Interviewer: What surface does this antibody Fv cover?

Designer: A mostly helical face, with adjoining loops, of a MarR family transcriptional regulator from Comamonadaceae. The structures and outcomes here are all computed predictions, untested by experiment.

Interviewer: The target is: MTTHHSQAYLKFLNLVKAIRDLPTFPMLDAVEQSLLESFAAVWHTGKQITVLEAMHMSKEISPSTVHRRLKTLRAKGMITLVNDSVDSRTKYVMPTTLANQCFDQLGQCMDAARQA

The starting antibody is: VH: DVQLQESGPSLVKPSQTLSLTCSVTGDSDTDGPWSWIRKFPGNRLEYMGFVYPDGTTHYNPSLKSRISITRDTSKNQYYLDLNSVTTEDTATYYCANGFSTYWGQGTLVTVSA VL: DIVLTQSPATLSVTPGNSVSLSCRASQSVSFLLHWYQQKSHESPRLLIKYAIIRESGIPSRFSGSGSGTDFTLSINSVETEDFGMYFCQQLSKSPLTFGGGTKLEIK

Computed backbone of the complex, before any changes:
């Protein structure tokens, strides 16, 4: 017998799976998804992420792999790079409007899963 | 808030190419996904296709080689070209974002000799 | 192509009463089903996404339920502004398809 908490979790997983199967949802591989989640956690605290910081955020993912995935995340419209207003050599990784819409969709899945 | 608006001719002759523009305001950092949908007389809706931020397209197979969806990111505009139109292509054409949360006002295109 | 069958084709209701609109898919679409409202001379308006999630700004009298092949849009205490066409759309498999619509009209 599943509890209300486990039922909510399982419903959430099914909703997220459905949303990720949506043809218009950005198709992210496992590395891209992991990086975006790591960035989102930092962005939630109000802090900015430089490209250099992003390249060294994971112990499990090499800087060269992160660099490639920053390019693919940007091509997929999930991030943008913004120059620092003072030091033009410094670039920040920022979420796009699309990324924030995706976060909103997933957050709404959490709300819907709890309401069952 | 994102706003979309369709523009283009209201009348197109058979065998010609129907060309429409979708202008996007309120979103300067997202290059898609953007989609085209049409509504035929009699309230039948058809999803025509979409373009991803990287330029990759997906088209309804019923439209196959007749459809092209392109973009000019410097103008924040997206385009629909539908070749070899017939009177059966008469419809109201809508552009929308990929989550269908923002829709243009729609533009009626009549295909008539 | 996945066929969506909406029933009834027309639904007459007195304001204040509650109604349910049906959408049935020819094969499973999981939760990948949206509900739209379209009033005369307006663009479609997204009401319910992913079968059960109410879009921001949509009144709480609208709710969606179901998964797989059988879906329901419920409107509690219908208001005069709710009359118009209602469409379901599946987003599970290309080509994306719409149902034929249900007209909600005043009784």

Numbering is sequential along each chain. HC and LC mark the antibody's heavy and light chains; unmarked residues are the target's.

True or false: HC D29N/D54V strengthens predicted binding. HC Asp29 touches Thr96 and hydrogen-bonds to Thr97, while HC Asp54 shares a backbone hydrogen bond with Ala75.

Designer: False; predicted binding gets weaker. Both replacements only graze the target, so the lost hydrogen bonds probably matter. The starting design remains the parent, meaning the best so far, until a candidate beats it.

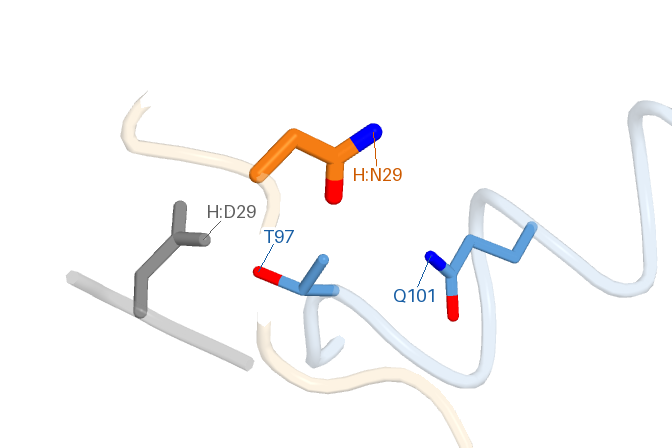
HC D29N near Thr97 and Gln101, with the old side chain gray, the new one orange and target residues blue. The close-ups each come from a single predicted structure, whose polar contacts are dashed; the description keeps to bonds found in a majority of the models.

Interviewer: LC Leu32 contacts Ala18, Asp21 and Leu22; LC Tyr50 contacts Ile19 and Gln105. Is LC L32I/Y50D likely to harm binding?

Designer: Yes, it is predicted to. The pose shifts, LC Ile32 keeps only Leu22, and LC Asp50 hydrogen-bonds to Gln105 and Gln108 but leaves Ile19. Poorer coverage of this nonpolar patch may be responsible.

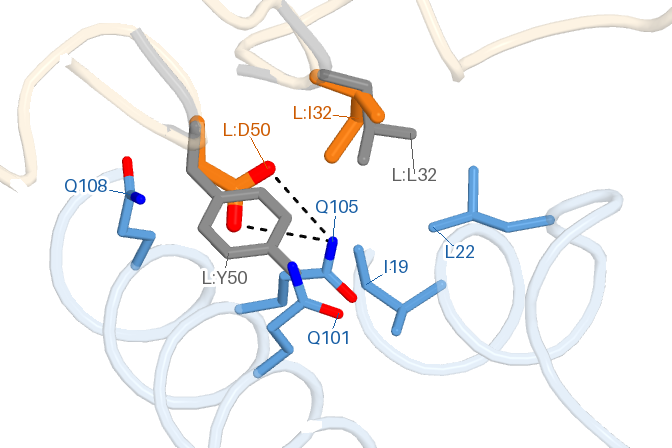
LC L32I/Y50D with Ile19, Leu22, Gln105 and Gln108.

Interviewer: LC Phe31 rests on Leu15, and LC Leu91 on Leu22. Is LC F31L/L91A modelled as a stronger binder than the parent, or a weaker one?

Designer: A stronger predicted binder, and the new parent. LC Leu31 touches Asn14 and Leu15, while LC Ala91 only brushes Asp21, Leu22 and Pro23. Smaller side chains may fit more comfortably, though neither swap is isolated.

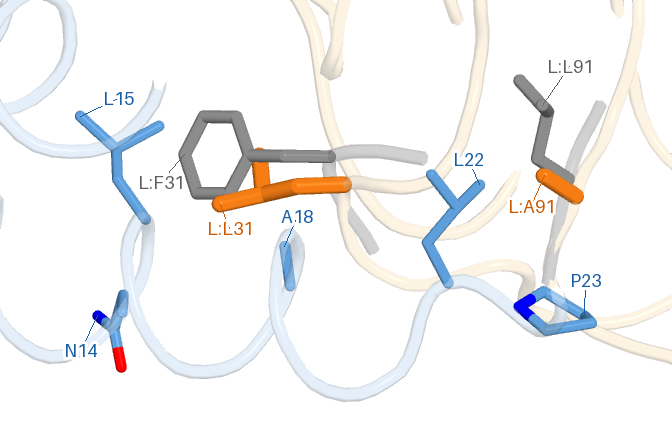
LC F31L/L91A with Asn14, Leu15, Leu22 and Pro23.

Interviewer: HC Gly98's backbone hydrogen-bonds to Thr24, LC His34 grazes Leu22, and LC Ile53 contacts Leu15, Gln108, Cys109 and Ala112. Suppose someone swaps in HC G98A with LC H34K/I53E. Is that an upgrade?

Designer: No, a large predicted downgrade. The pose moves, the Thr24 bond disappears, LC Lys34 finds no steady partner, and LC Glu53 makes only a hydrogen bond to Gln108. New charges probably suit these largely nonpolar spots poorly.

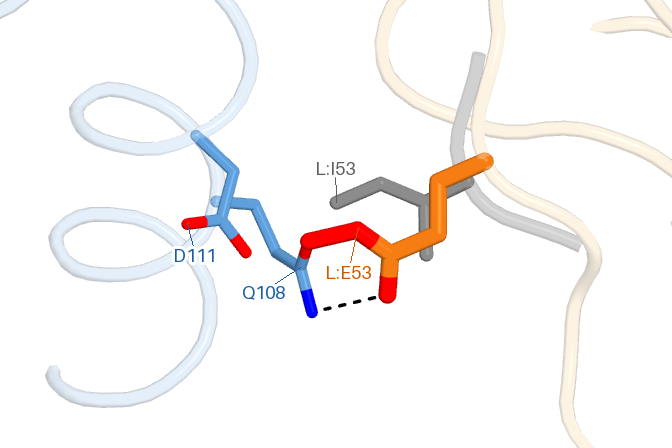
LC I53E with Gln108 and Asp111.

Interviewer: HC Pro53 lies against Lys76 and Gly77; framework residue LC Lys49 touches Gln105 and hydrogen-bonds to Gln108. How does HC P53G with LC K49E compare with the parent in predicted affinity?

Designer: It is predicted to fall far short, with no reliable pose to inspect. Glycine might loosen the loop, and glutamate cannot donate a hydrogen bond as lysine's side chain does.

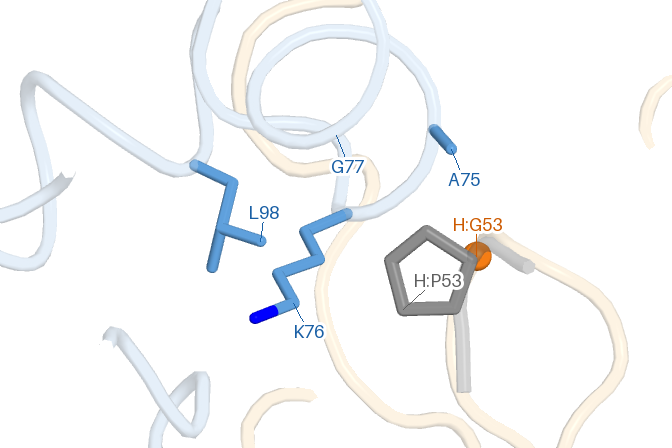
HC P53G, overlaid on the parent's pose, with Ala75, Lys76 and Gly77.

Interviewer: HC Phe99, in CDR-H3, nestles among Leu22, Phe25, Leu98, Gln101, Cys102 and Gln105. LC Leu32 still meets Ala18, Asp21 and Leu22. Does HC F99G with LC L32Q enhance modelled binding?

Designer: No, modelled binding is greatly diminished, and the antibody's placement is uncertain. Removing the ring plausibly empties a hydrophobic pocket, though the LC swap may contribute.

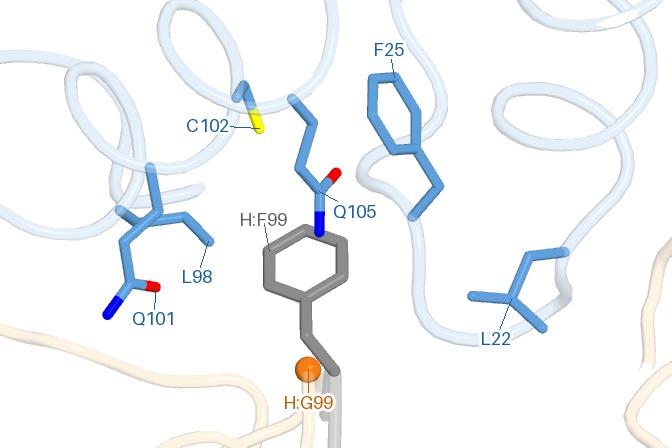
HC F99G with Leu22, Phe25, Leu98 and Cys102.

Interviewer: HC F99Y with LC K49F alters that same ring and the lysine beside Gln105 and Gln108. True or false: this strengthens predicted binding.

Designer: False; predicted binding gets much weaker, without a trustworthy pose. Burying a hydroxyl could be costly, and a phenylalanine side chain cannot hydrogen-bond to Gln108.

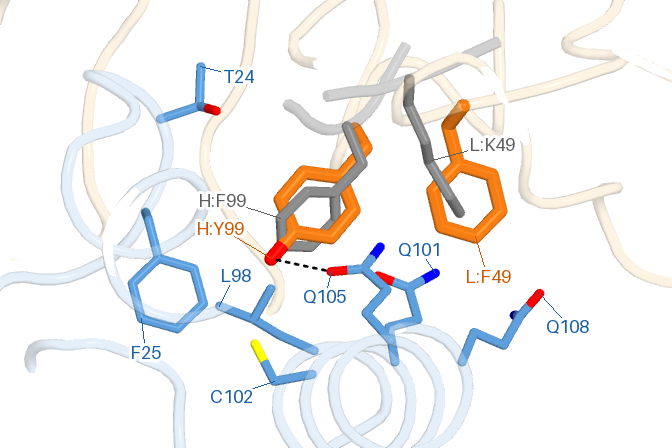
HC F99Y and LC K49F with Phe25, Leu98, Gln105 and Gln108.

Interviewer: LC Leu31 touches Asn14 and Leu15, LC Tyr50 meets Ala18, Ile19 and Gln105, and LC Ile52 touches Leu15. Is LC L31Y/Y50R/I52L likely to be harmful?

Designer: Yes, the predicted harm is large. LC Tyr31 keeps Leu15 and LC Arg50 keeps Ile19 and the Gln105 bond, but LC Leu52 only skims Lys11 and Leu15. LC Ile53 loses Leu15 and Cys109, and HC Phe99 loses Gln105, suggesting that packing loosens beyond the swapped positions.

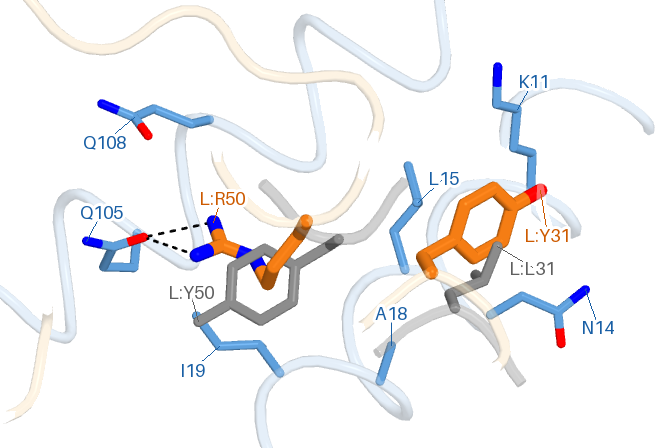
LC L31Y/Y50R with Asn14, Leu15, Ile19 and Gln105.

Interviewer: HC Tyr52 hydrogen-bonds to Pro23's backbone and leans on Thr24; LC Leu96 grazes Pro23. Is HC Y52D with LC L96K expected to be a stronger binder or a weaker one?

Designer: A far weaker one, by prediction. No dependable pose emerges, but charged side chains are probably poor substitutes for an aromatic ring and a leucine around the target's proline.

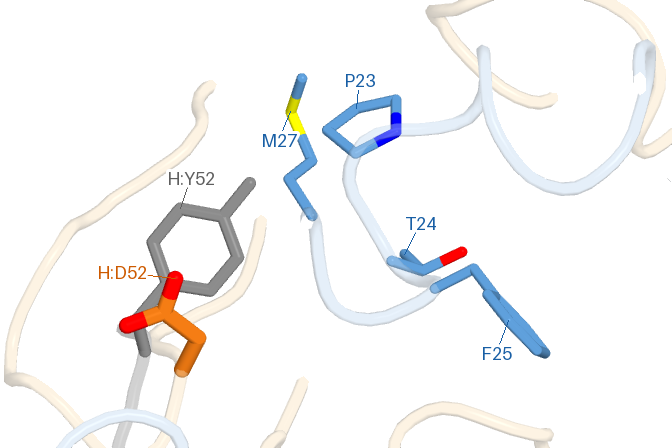
HC Y52D with Pro23, Thr24 and Phe25.

Interviewer: HC Pro33 contacts Thr24 and Leu98, LC Leu31 contacts Asn14 and Leu15, and LC Tyr50 contacts Ala18, Ile19 and Gln105. Would HC P33S with LC L31H/Y50V be an upgrade?

Designer: No, more of a wash in the predictions, so the parent stays. HC Ser33 and LC His31 make only glancing contact. LC Val50 covers Ala18, Ile19 and Leu22, while LC Lys49 takes over hydrogen-bonding to Gln105. Gains and losses seem to cancel.

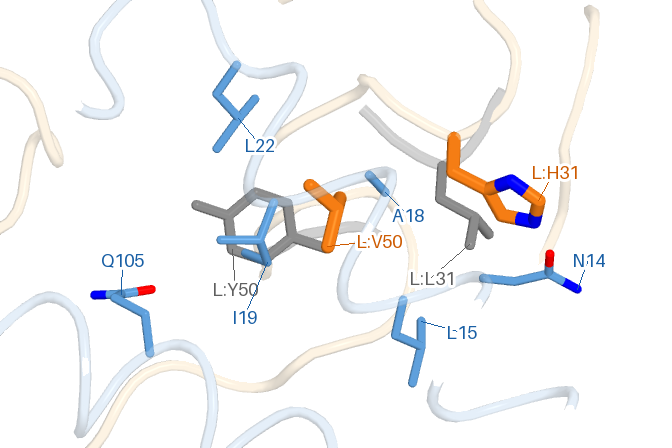
LC L31H/Y50V with Ala18, Ile19, Leu22 and Gln105.

Interviewer: HC Asn97 brushes Gln101, LC His34 brushes Leu22, and LC Ile53 sits among Leu15, Gln108, Cys109 and Ala112. How does HC N97Q with LC H34Y/I53W compare in computed affinity?

Designer: Its computed affinity falls far short of the parent's, and its pose is unresolved. Every swap adds bulk, so crowding is plausible.

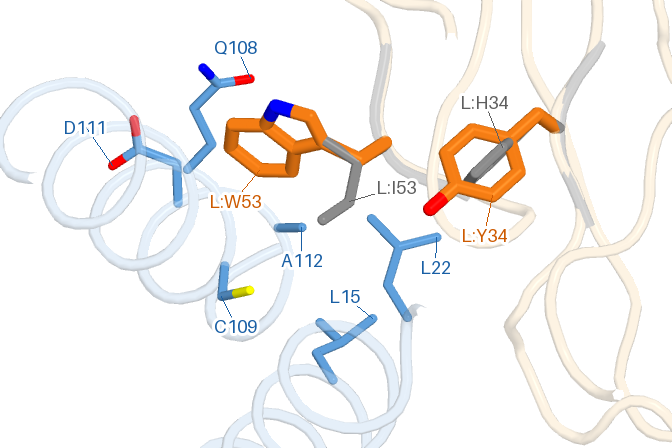
LC H34Y/I53W, overlaid on the parent's pose, with Leu15, Leu22, Cys109 and Ala112.

Interviewer: HC Asp27 hydrogen-bonds to Thr97, HC Gly98 to Thr24, and HC Tyr102 grazes Gln101. Is predicted binding enhanced by HC D27G/G98K/Y102F?

Designer: No, it is predicted to drop sharply, with no credible placement. Losing the aspartate's bond or forcing lysine in beside Thr24 could each contribute.

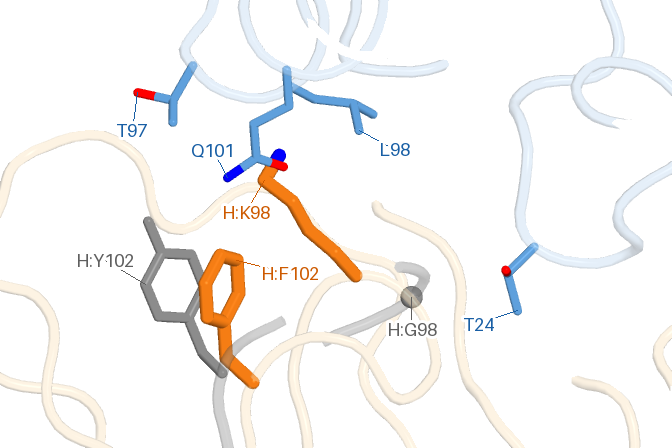
HC G98K/Y102F, overlaid on the parent's pose, with Thr24, Leu98 and Gln101.

Interviewer: HC Phe50 lies over Pro23 and Thr24, and HC Asp54 pairs with Ala75, backbone to backbone. True or false: HC F50W/D54S strengthens modelled binding.

Designer: False; modelled binding gets much weaker, and the contacts cannot be read reliably. Serine could in principle keep a backbone bond, so I suspect tryptophan's size, though this candidate cannot separate them.

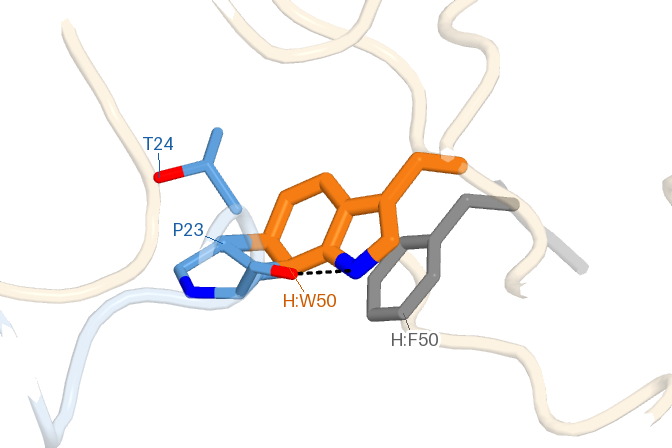
HC F50W with Pro23 and Thr24.

Interviewer: HC Asp31 has no stable partner on the target, while LC Ile53 touches Leu15, Gln108, Cys109 and Ala112. Is HC D31E with LC I53V likely to be harmful?

Designer: No, it is predicted to be beneficial, and both swaps carry forward. HC Glu31 also lacks a steady contact. LC Val53 keeps Leu15, Gln108 and Ala112, and LC Tyr50 picks up Cys109. These small changes do not clearly explain the gain.

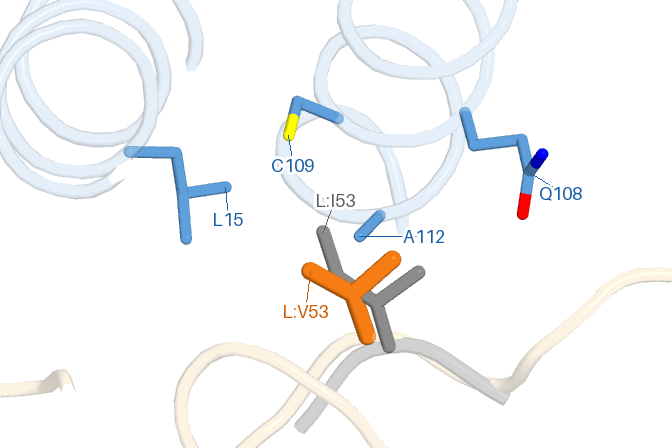
LC I53V with Leu15, Gln108, Cys109 and Ala112.

Interviewer: In this parent, the backbones of HC Gly98 and LC Ser56 hydrogen-bond to Thr24 and Gln108 respectively, and LC Leu31 touches Asn14. Is HC G98S with LC L31I/S56T a stronger predicted binder or a weaker one?

Designer: A much weaker one, as modelled. LC Ile31 meets Leu15 and Ala18, and LC Thr56 still bonds to Gln108, but HC Ser98 loses the Thr24 bond. That may contribute, along with HC Pro53 leaving Pro26 and LC Leu32 leaving Asp21.

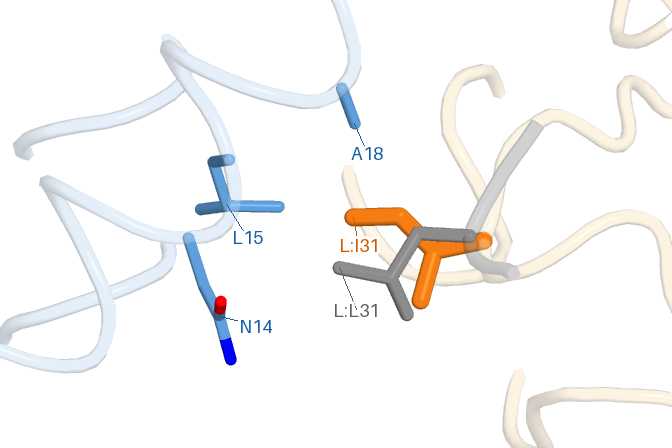
LC L31I with Asn14, Leu15 and Ala18.

Interviewer: HC Gly32 skims Leu98, HC Pro33 contacts Thr24, Pro26 and Leu98, and LC Leu32 contacts Ala18, Asp21 and Leu22. Suppose someone swaps in HC G32N/P33T with LC L32N. Is that an upgrade?

Designer: Yes, a predicted upgrade, and it becomes the parent. HC Asn32 hydrogen-bonds to Gln101, HC Thr33 to Thr24's backbone, and LC Asn32 to Ala18's backbone. HC Glu31 now reaches Gly77 and Thr96. Together, these short polar side chains appear to repay the lost packing with well-placed hydrogen bonds.

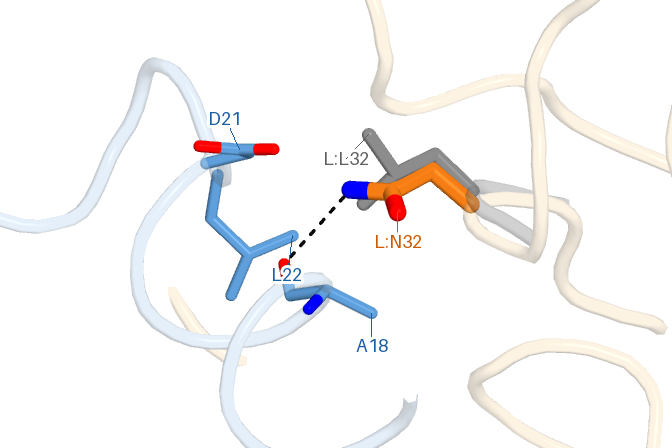
LC L32N with Ala18, Asp21 and Leu22.

Interviewer: HC Pro53 rests against Pro26, Lys76 and Gly77, and HC Gly98 still bonds to Thr24. Does HC P53A/G98V enhance predicted binding?

Designer: No, predicted binding is diminished. HC Val98 keeps the bond and contacts Thr24, Phe25 and Leu98, but HC Ala53 hardly reaches the target. HC Asp27 loses its packing against Thr97, and LC Asn32 its Ala18 bond. Those losses apparently outweigh the added contacts.

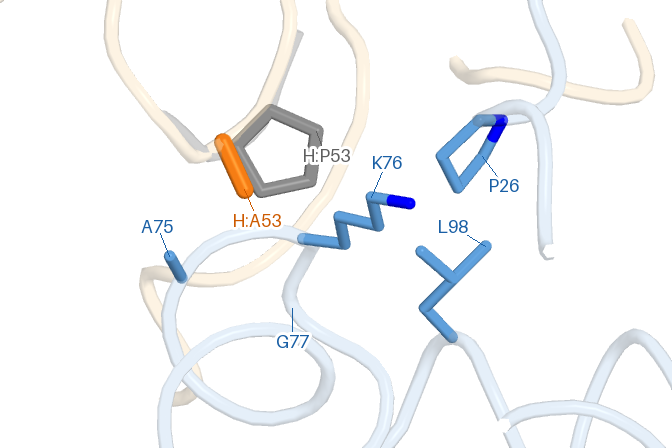
HC P53A with Pro26, Lys76 and Gly77.

Interviewer: Which design comes out best overall?

Designer: The one carrying HC D31E/G32N/P33T and LC F31L/L32N/I53V/L91A, predicted to bind far better than the start, with a confidently modelled interface.

Its sequence is: VH: DVQLQESGPSLVKPSQTLSLTCSVTGDSDTENTWSWIRKFPGNRLEYMGFVYPDGTTHYNPSLKSRISITRDTSKNQYYLDLNSVTTEDTATYYCANGFSTYWGQGTLVTVSA VL: DIVLTQSPATLSVTPGNSVSLSCRASQSVSLNLHWYQQKSHESPRLLIKYAIVRESGIPSRFSGSGSGTDFTLSINSVETEDFGMYFCQQASKSPLTFGGGTKLEIK

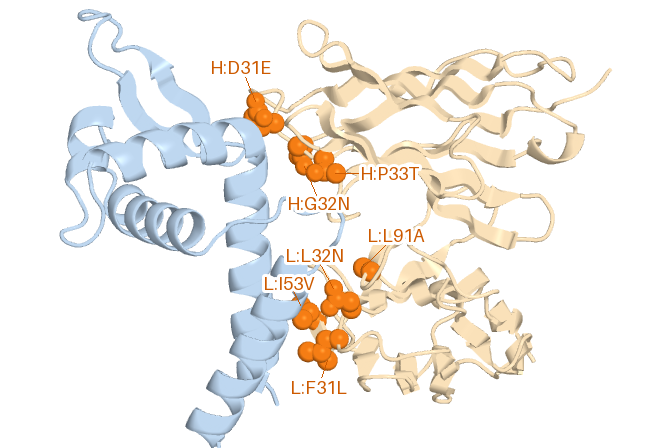
The final complex, with the target pale blue, the antibody pale orange and side chains that differ from the start as orange spheres.

Interviewer: What does this target want from a binder?

Designer: The predictions favor HC Phe99 in the pocket lined by Leu22, Phe25 and Leu98, with aromatic HC Phe50 and HC Tyr52 over Pro23 and Thr24. HC Gly98 sits beside Thr24, and HC Pro53 against Lys76 and Gly77. Around that core they favor short hydrogen-bonding side chains: HC Asp27 and HC Asp29 for Thr97, HC Asn32 for Gln101, and HC Thr33 and LC Asn32 for the target's backbone.

Along the helices, they favor modest aliphatic residues near Leu15, namely LC Leu31, LC Ile52 and LC Val53. LC Tyr50 covers Ile19, where valine also appears tolerable, and LC Lys49 bonds to Gln108.

They disfavor candidates that put charges on nonpolar patches, alter the core aromatics, add bulk in close quarters or replace HC Gly98. Since every candidate combines swaps, these preferences for individual positions remain inferences.